# Editing an antibody Fv against a transposase

The target was a transposase, possibly a single domain of it, with this sequence: MSKRHILKEVNAKSMCGMEIVVEQIFENIFEKNLASSEIQQNWLPLSKIVISDKVINLDQDNSFAHPRTGKVFKVLNS

Its site consisted mostly of strands, mixing charged and hydrophobic side chains with backbone available for hydrogen bonding.

Starting Fv: VH: EVQLVESGGGLVQPGGSLRLSCAASGFSISGLIMSWVRQAPGKGPEWVANIIDDNGLTHYVDSVKGRFTISRDNAKNSLYLQMNSLRAEDTAVYYCARFRTRGVLKNYWGQGTLVTVSS VL: DIQMTQSPSSLSASVGDRVTVTCRASEFVDNYLNWYQQKPGKAPKVLIYAADKLESGVPSRFSGSGSGTDFTLTISSLQPEDFATYYCQQTFVLPFTFGQGTKLEIK

Backbone model:
Amino acid sequence: MSKRHILKEVNAKSMCGMEIVVEQIFENIFEKNLASSEIQQNWLPLSKIVISDKVINLDQDNSFAHPRTGKVFKVLNS
Amino acid sequence: EVQLVESGGGLVQPGGSLRLSCAASGFSISGLIMSWVRQAPGKGPEWVANIIDDNGLTHYVDSVKGRFTISRDNAKNSLYLQMNSLRAEDTAVYYCARFRTRGVLKNYWGQGTLVTVSS
Amino acid sequence: DIQMTQSPSSLSASVGDRVTVTCRASEFVDNYLNWYQQKPGKAPKVLIYAADKLESGVPSRFSGSGSGTDFTLTISSLQPEDFATYYCQQTFVLPFTFGQGTKLEIK
Repeated sequence: MSKRHILKEVNAKSMCGMEIVVEQIFENIFEKNLASSEIQQNWLPLSKIVISDKVINLDQDNSFAHPRTGKVFKVLNS
Repeated sequence: EVQLVESGGGLVQPGGSLRLSCAASGFSISGLIMSWVRQAPGKGPEWVANIIDDNGLTHYVDSVKGRFTISRDNAKNSLYLQMNSLRAEDTAVYYCARFRTRGVLKNYWGQGTLVTVSS
Repeated sequence: DIQMTQSPSSLSASVGDRVTVTCRASEFVDNYLNWYQQKPGKAPKVLIYAADKLESGVPSRFSGSGSGTDFTLTISSLQPEDFATYYCQQTFVLPFTFGQGTKLEIK
């Protein structure tokens, strides 16, 4: 079964408190609800964001370096 | 000047193979979502495949799964489409493309390369 | 995959007319929608991105609106060079799928 991916806006914050909006790639997970026999669609965040049209991998702590400035941000509310 | 230039199209018999190339200039493809889109005669564009990142996260339209493989070579700034087990319905102009989501970079399409699958 | 449905499939109009083309997504795509113009023998050219943002170098007579699932491209005063086929494309769910097109012909 092909997995679906979407782009969702998320906030990211630097150590100095600057906030920006970037896009995060989410993956669609289908889970069958055995009690109801329904298939549930869940969206899980991947460790990948899109900023300035570039896909950037997040570090283990959900952080990334901005591709233009090198400034470090962390993704909020993943 | 930004350019995407496709090559490798041609006439091939059903069941044959072709490898399409797309050379980018004026920008780096590294980190960009890159796509192949095809357009059959008299029809609209159809997305074929995309590669999301340098690690090879990919998607394919169902009609080409298992037959086509998208790949990239960032050192050569190039995108590829390996097409195997070609069928008549694969006949189309194939475009290399980069689509803008919300960033400042423009949408770019190549000029296209014609693939004809016929006996 | 998200299905993109354009309406009408074709239309005829005169220079100076106001023209409206619609695009409906089968699922929510927020404002991640592009509009393209394609002339015979050429690759598509982007007009509008993010549903309502005009690409640089595109005349201001082109405008886009909508969000969610329903989108509209408007040409406020049709010019001779605007006779072409128009496509929408969603860029929310990978793969980024296209509408089937609307052909705009001279009356």

Numbering is sequential along each chain rather than by an antibody scheme. Initially, light CDR3 paired with the backbone of target H5 and L7, heavy CDR1 paired with target V55, and heavy CDR3 surrounded target loop residue D53. All structures and outcomes here were predicted computationally, and binding was never measured.

## Heavy G31->Y/L57->D

The predicted effect of tyrosine in CDR1 with aspartate in CDR2 was negative. Heavy G31 had bonded backbone to backbone with target V55, and heavy L57 had rested against target H5 and K48. The variant could not be placed reliably, leaving the cause open.

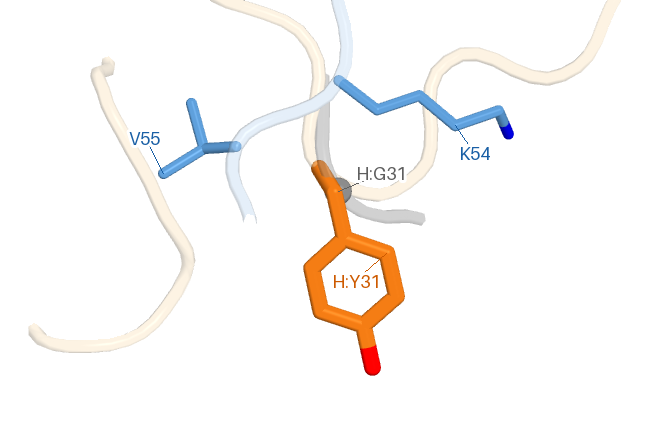
Heavy G31->Y near target K54 and V55, with the old side chain gray, the new one orange and target residues blue. In every panel, a dashed line is a polar contact in that particular model; the text goes by what most predictions agree on, which may be fewer bonds.

## Heavy N55->D/N107->D

These two aspartates were expected to enhance affinity and were kept. In CDR2, heavy N55 had only grazed target K48 and N57; aspartate formed a salt bridge with the first and a hydrogen bond with the second. Charge pairing plausibly helped, although heavy D107, without stable contacts in CDR3, may also have contributed.

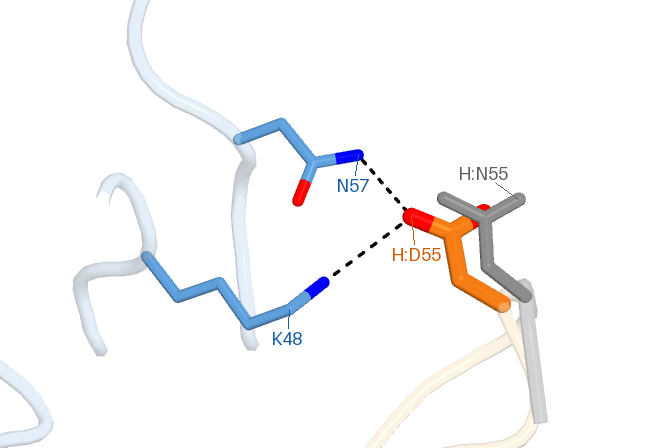
Heavy N55->D with target K48 and N57.

## Heavy G103->I / light L94->V

Editing both CDR3 loops left predicted affinity level with the best design so far, and neither edit was kept. Heavy I103 reached target V21, V22, E23 and V50, while light V94 retained its backbone bond to target H5 but lost the packing. Gains and losses may have cancelled.

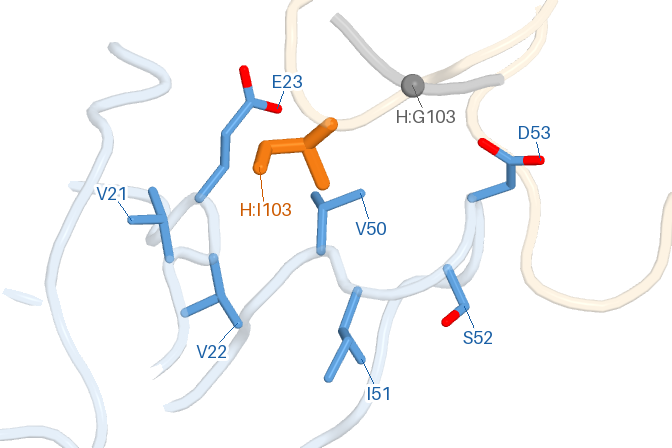
Heavy G103->I with target V21, V22, E23, V50 and D53.

## Heavy G31->F / light E27->Y

An aromatic residue in each CDR1 was expected to reduce affinity sharply. No dependable pose emerged. The light edit removed the charge that had paired with target R4, but its share of the loss was unclear.

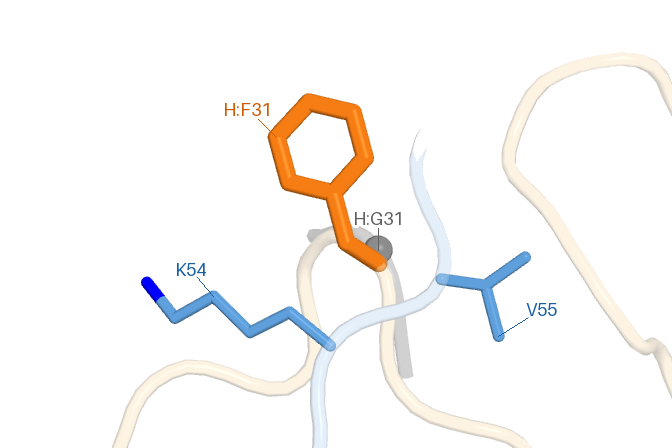
Heavy G31->F beside target K54 and V55.

## Light L94->I

This CDR3 isomer swap was predicted to be neutral, so leucine stayed. Isoleucine preserved both the backbone bond and the packing with target H5, suggesting that either shape fitted.

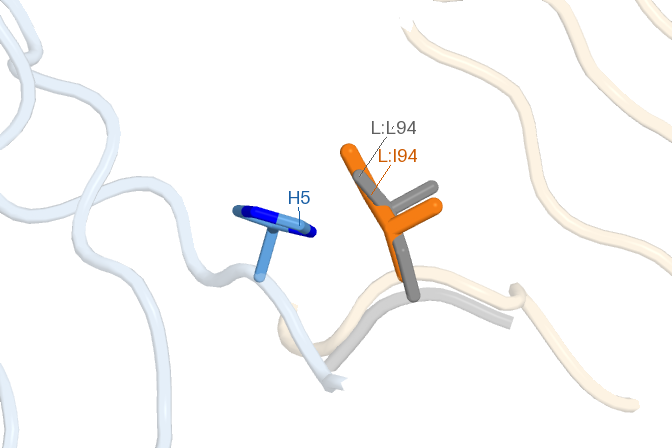
Light L94->I beside target H5.

## Heavy G31->N/I52->V

Asparagine in CDR1 with valine in CDR2 had a positive predicted effect, giving a new best design so far. Heavy N31 maintained the backbone bond to target V55, while the shorter heavy V52 drew back from that residue. Heavy T101 gained a hydrogen bond to target D53, a possible indirect benefit attributable to neither edit alone.

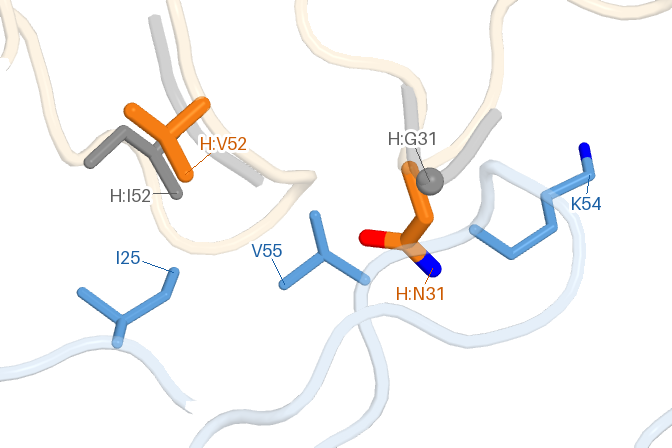
Heavy G31->N/I52->V with target I25, K54 and V55.

## Heavy I33->T/G103->H

The predicted effect of this pair was strongly negative, and the binding mode was uncertain. Threonine may have weakened the hydrophobic contact of heavy I33 in CDR1 with target V55, or histidine may have fitted poorly in CDR3 near target D53.

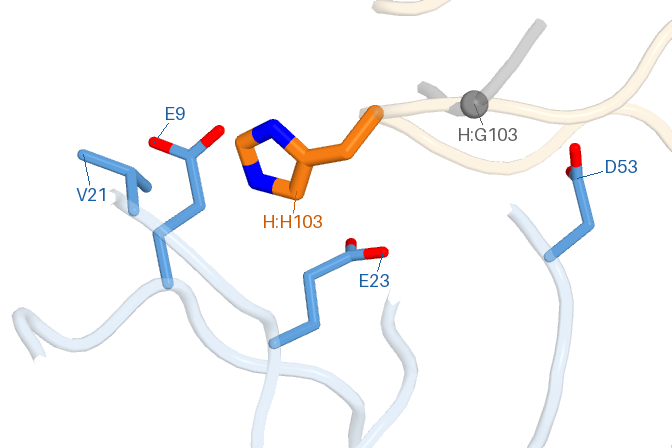
Heavy G103->H laid onto the earlier pose, with target E9, V21, E23 and D53.

## Heavy N31->Y/L105->Q

These edits were expected to reduce affinity. Heavy Y31 still bonded to the backbone of target V55. In CDR3, however, heavy Q105 lost both the packing and the backbone bond that leucine had made with target D53, a plausible source of the decline.

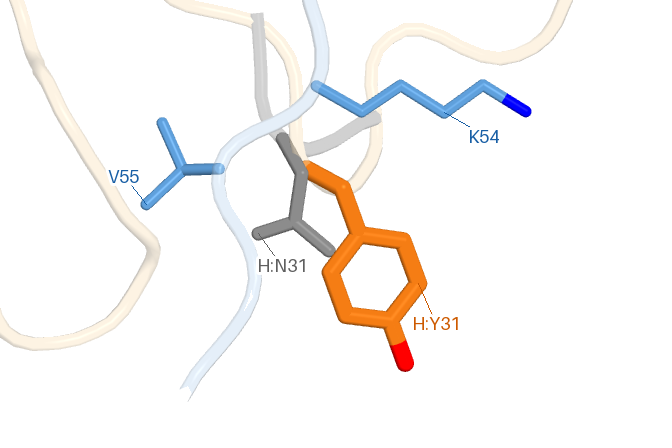
Heavy N31->Y near target K54 and V55.

## Heavy N31->L / light E27->W

Predicted affinity fell steeply with these hydrophobic CDR1 replacements. The complex was too uncertain to read, but tryptophan could not have reproduced the salt bridge between light E27 and target R4.

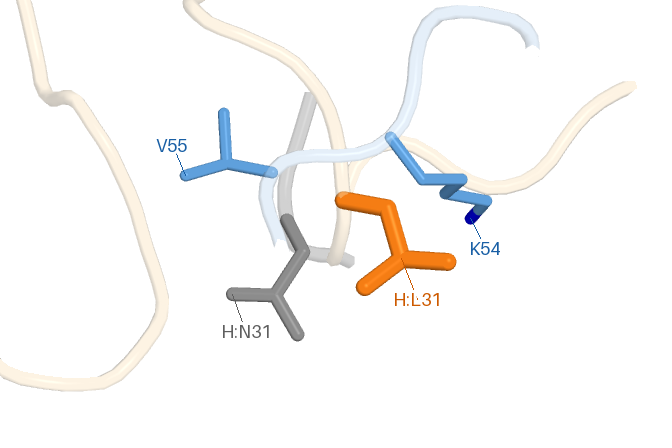
Heavy N31->L overlaid on the earlier pose, with target K54 and V55.

## Heavy N31->M/V104->R

This variant made no appreciable predicted difference and was set aside. Heavy M31 kept the bond to target V55 and added packing against target K54, so a longer side chain could fit. Heavy R104 in CDR3 retained the backbone bond to target D53 but approached target R68, where repulsion may have offset any gain.

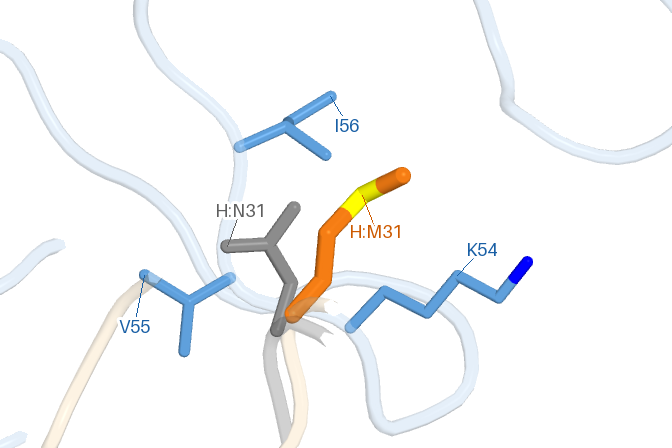
Heavy N31->M with target K54, V55 and I56.

## Heavy L57->R/R98->L

A large reduction in affinity was expected from this pair, which gave no trustworthy pose. Leucine removed the CDR3 charge paired with target D53. Arginine, replacing a residue that only brushed target H5, may also have been repelled by target K48.

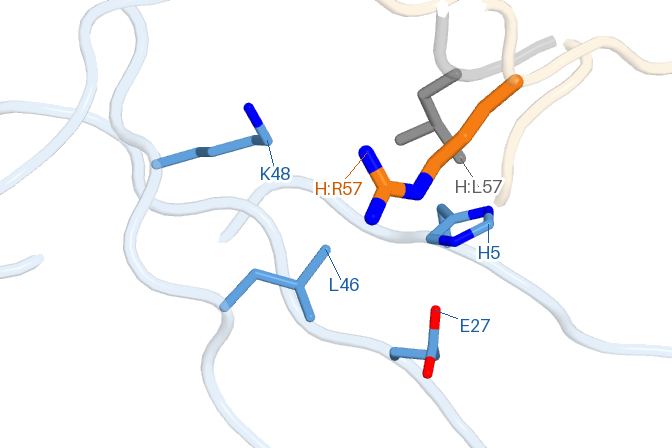
Heavy L57->R with target H5, E27, L46 and K48.

## Heavy N31->W/L57->N

Together, tryptophan and asparagine had a strongly negative predicted effect. With the placement unresolved, contacts offered no explanation; a bulky ring near target V55 and lost hydrophobicity near target H5 were both candidates.

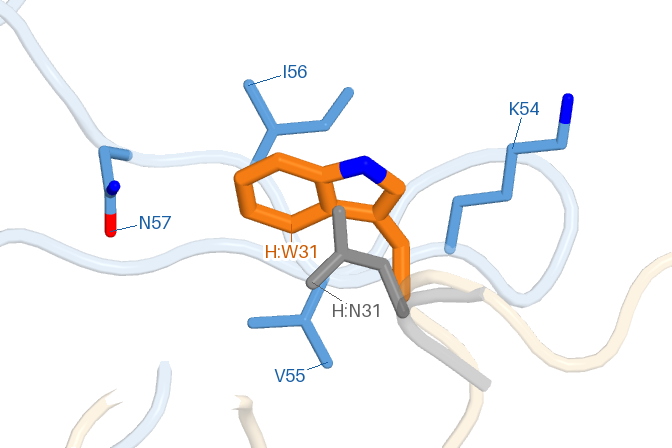
Heavy N31->W with target K54, V55, I56 and N57.

## Light P95->S

This single CDR3 edit was expected to enhance affinity and was carried forward. Neither proline nor serine consistently touched the target, but neighboring light L94 gained packing against target L7. Removing proline may have let the loop settle better, despite lost contacts between light V93 and target I6 and between heavy T101 and target D53.

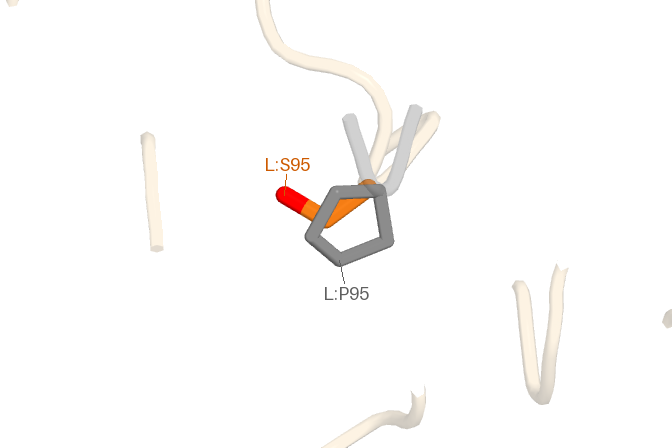
Light P95->S, with no target residue near enough to draw.

## Heavy L57->Y/R98->A

For tyrosine with alanine, the predicted effect was negative. Heavy Y57 lay against target H5, L46 and K48, extending leucine's reach, but heavy A98 lost the salt bridge and packing with target D53. That loss probably outweighed the added surface.

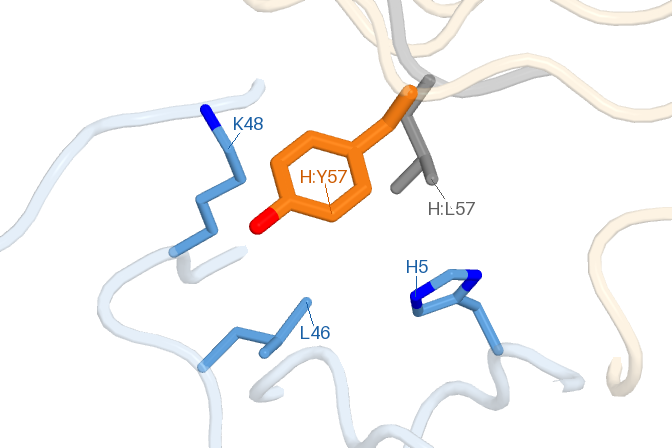
Heavy L57->Y with target H5, L46 and K48.

## Heavy R98->S/G103->N

Expected affinity held roughly steady with these CDR3 edits, which were not adopted. The salt bridge to target D53 disappeared again, but heavy N103 bonded backbone to backbone with that residue and packed against target E23 and V50, perhaps compensating.

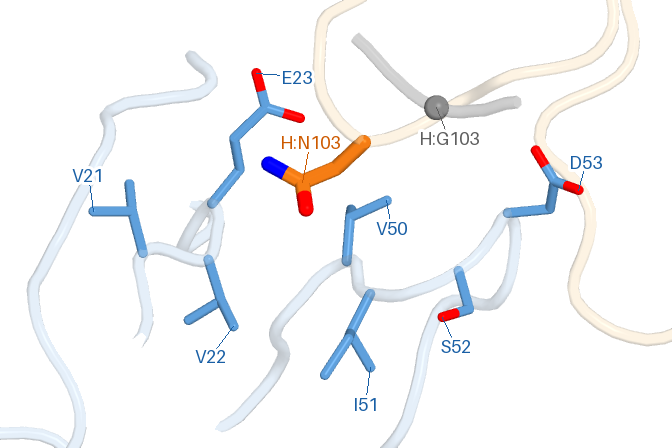
Heavy G103->N with target E23, V50, D53 and their neighbors.

## Heavy D55->R/L105->I

This combination was expected to reduce affinity. Heavy I105 preserved leucine's contacts with target D53, whereas heavy R55 lost the salt bridge to target K48 and the hydrogen bond to target N57. Reversing the charge beside a lysine seemed the likelier cause.

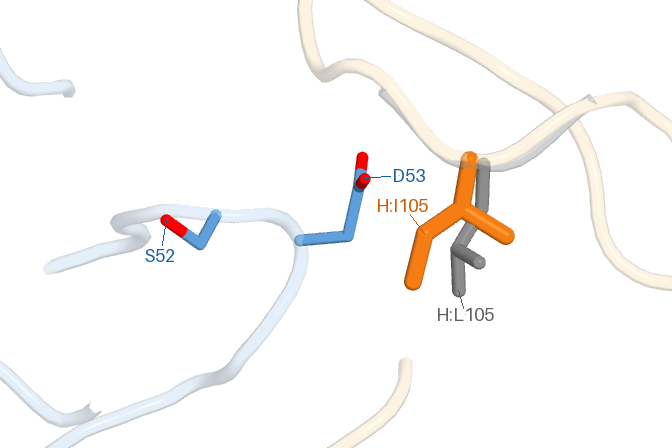
Heavy L105->I beside target S52 and D53.

## Heavy N31->G / light L94->A

Shrinking both residues had a strongly negative predicted effect. Their backbone bonds survived, and light A94 still touched target H5 but no longer reached target L7. Lost hydrophobic packing and glycine's flexibility could both have mattered.

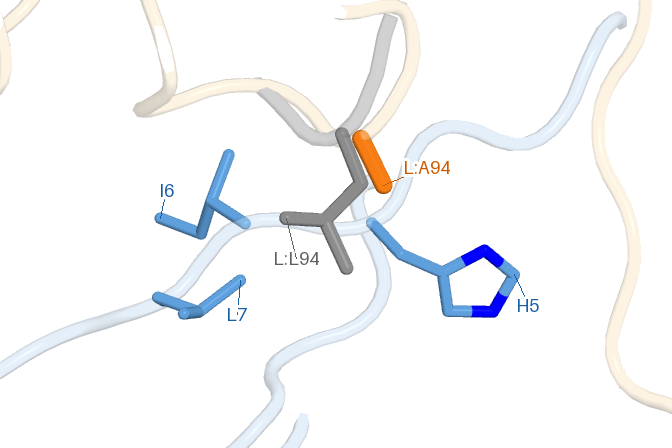
Light L94->A with target H5, I6 and L7.

## Heavy S28->T/F99->L

The predicted effect of these CDR1 and CDR3 edits was positive, and both were kept. Neither new residue made a lasting target contact, suggesting an indirect effect. Heavy V52 now packed against target V55, and heavy L57 against target H5 and I25, although hydrogen bonds to target K54 and N57 were lost.

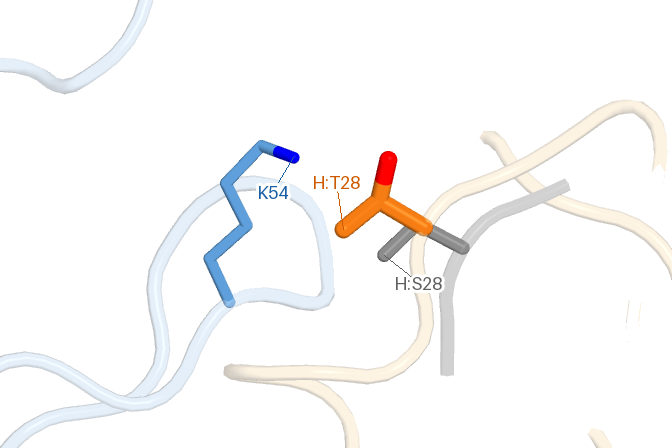
Heavy S28->T near target K54.

## The resulting design and what the predictions favored

The best design overall combined heavy S28->T/G31->N/I52->V/N55->D/F99->L/N107->D with light P95->S. Its interface was modelled confidently, and its predicted affinity was far above that of the start.

Final Fv: VH: EVQLVESGGGLVQPGGSLRLSCAASGFTISNLIMSWVRQAPGKGPEWVANIVDDDGLTHYVDSVKGRFTISRDNAKNSLYLQMNSLRAEDTAVYYCARLRTRGVLKDYWGQGTLVTVSS VL: DIQMTQSPSSLSASVGDRVTVTCRASEFVDNYLNWYQQKPGKAPKVLIYAADKLESGVPSRFSGSGSGTDFTLTISSLQPEDFATYYCQQTFVLSFTFGQGTKLEIK

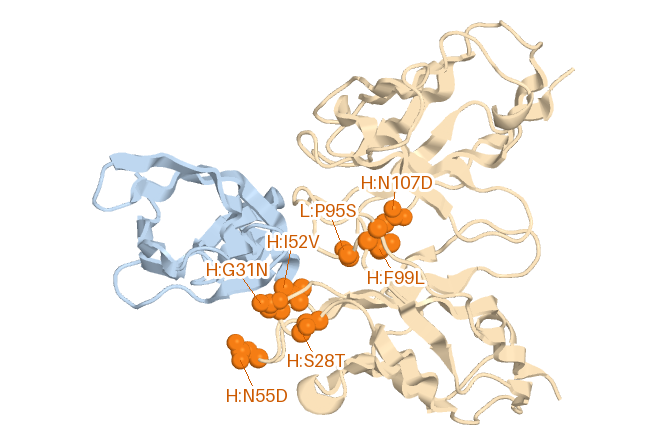
The whole final complex, with the target pale blue, the binder pale orange and side chains differing from the start as orange spheres.

The predictions favored backbone pairing at two places: heavy N31 with target V55, and light F92 and L94 with target L7 and H5. Hydrophobic side chains supported both, with heavy I33 and V52 on target V55, and heavy L57 and light L94 on target H5 and I25. Leucine or isoleucine suited light 94, and serine was preferred to proline at light 95.

They also favored complementary charges: acids at light 27 for target R4 and at heavy 53 and 55 for target K48, and arginines at heavy 98 for target D53 and heavy 102 for target E9 and E23. Target D53 was further held by heavy T101, the backbone of heavy 103 to 105, and an aliphatic side chain at heavy 105.

Disfavored variants carried aromatics at heavy 31 or light 27, arginine at heavy 55, polar or charged residues at heavy 33, 57 or 105, histidine at heavy 103, alanine at light 94, or an uncompensated loss of heavy R98. These all came from paired edits, so each individual warning remained tentative.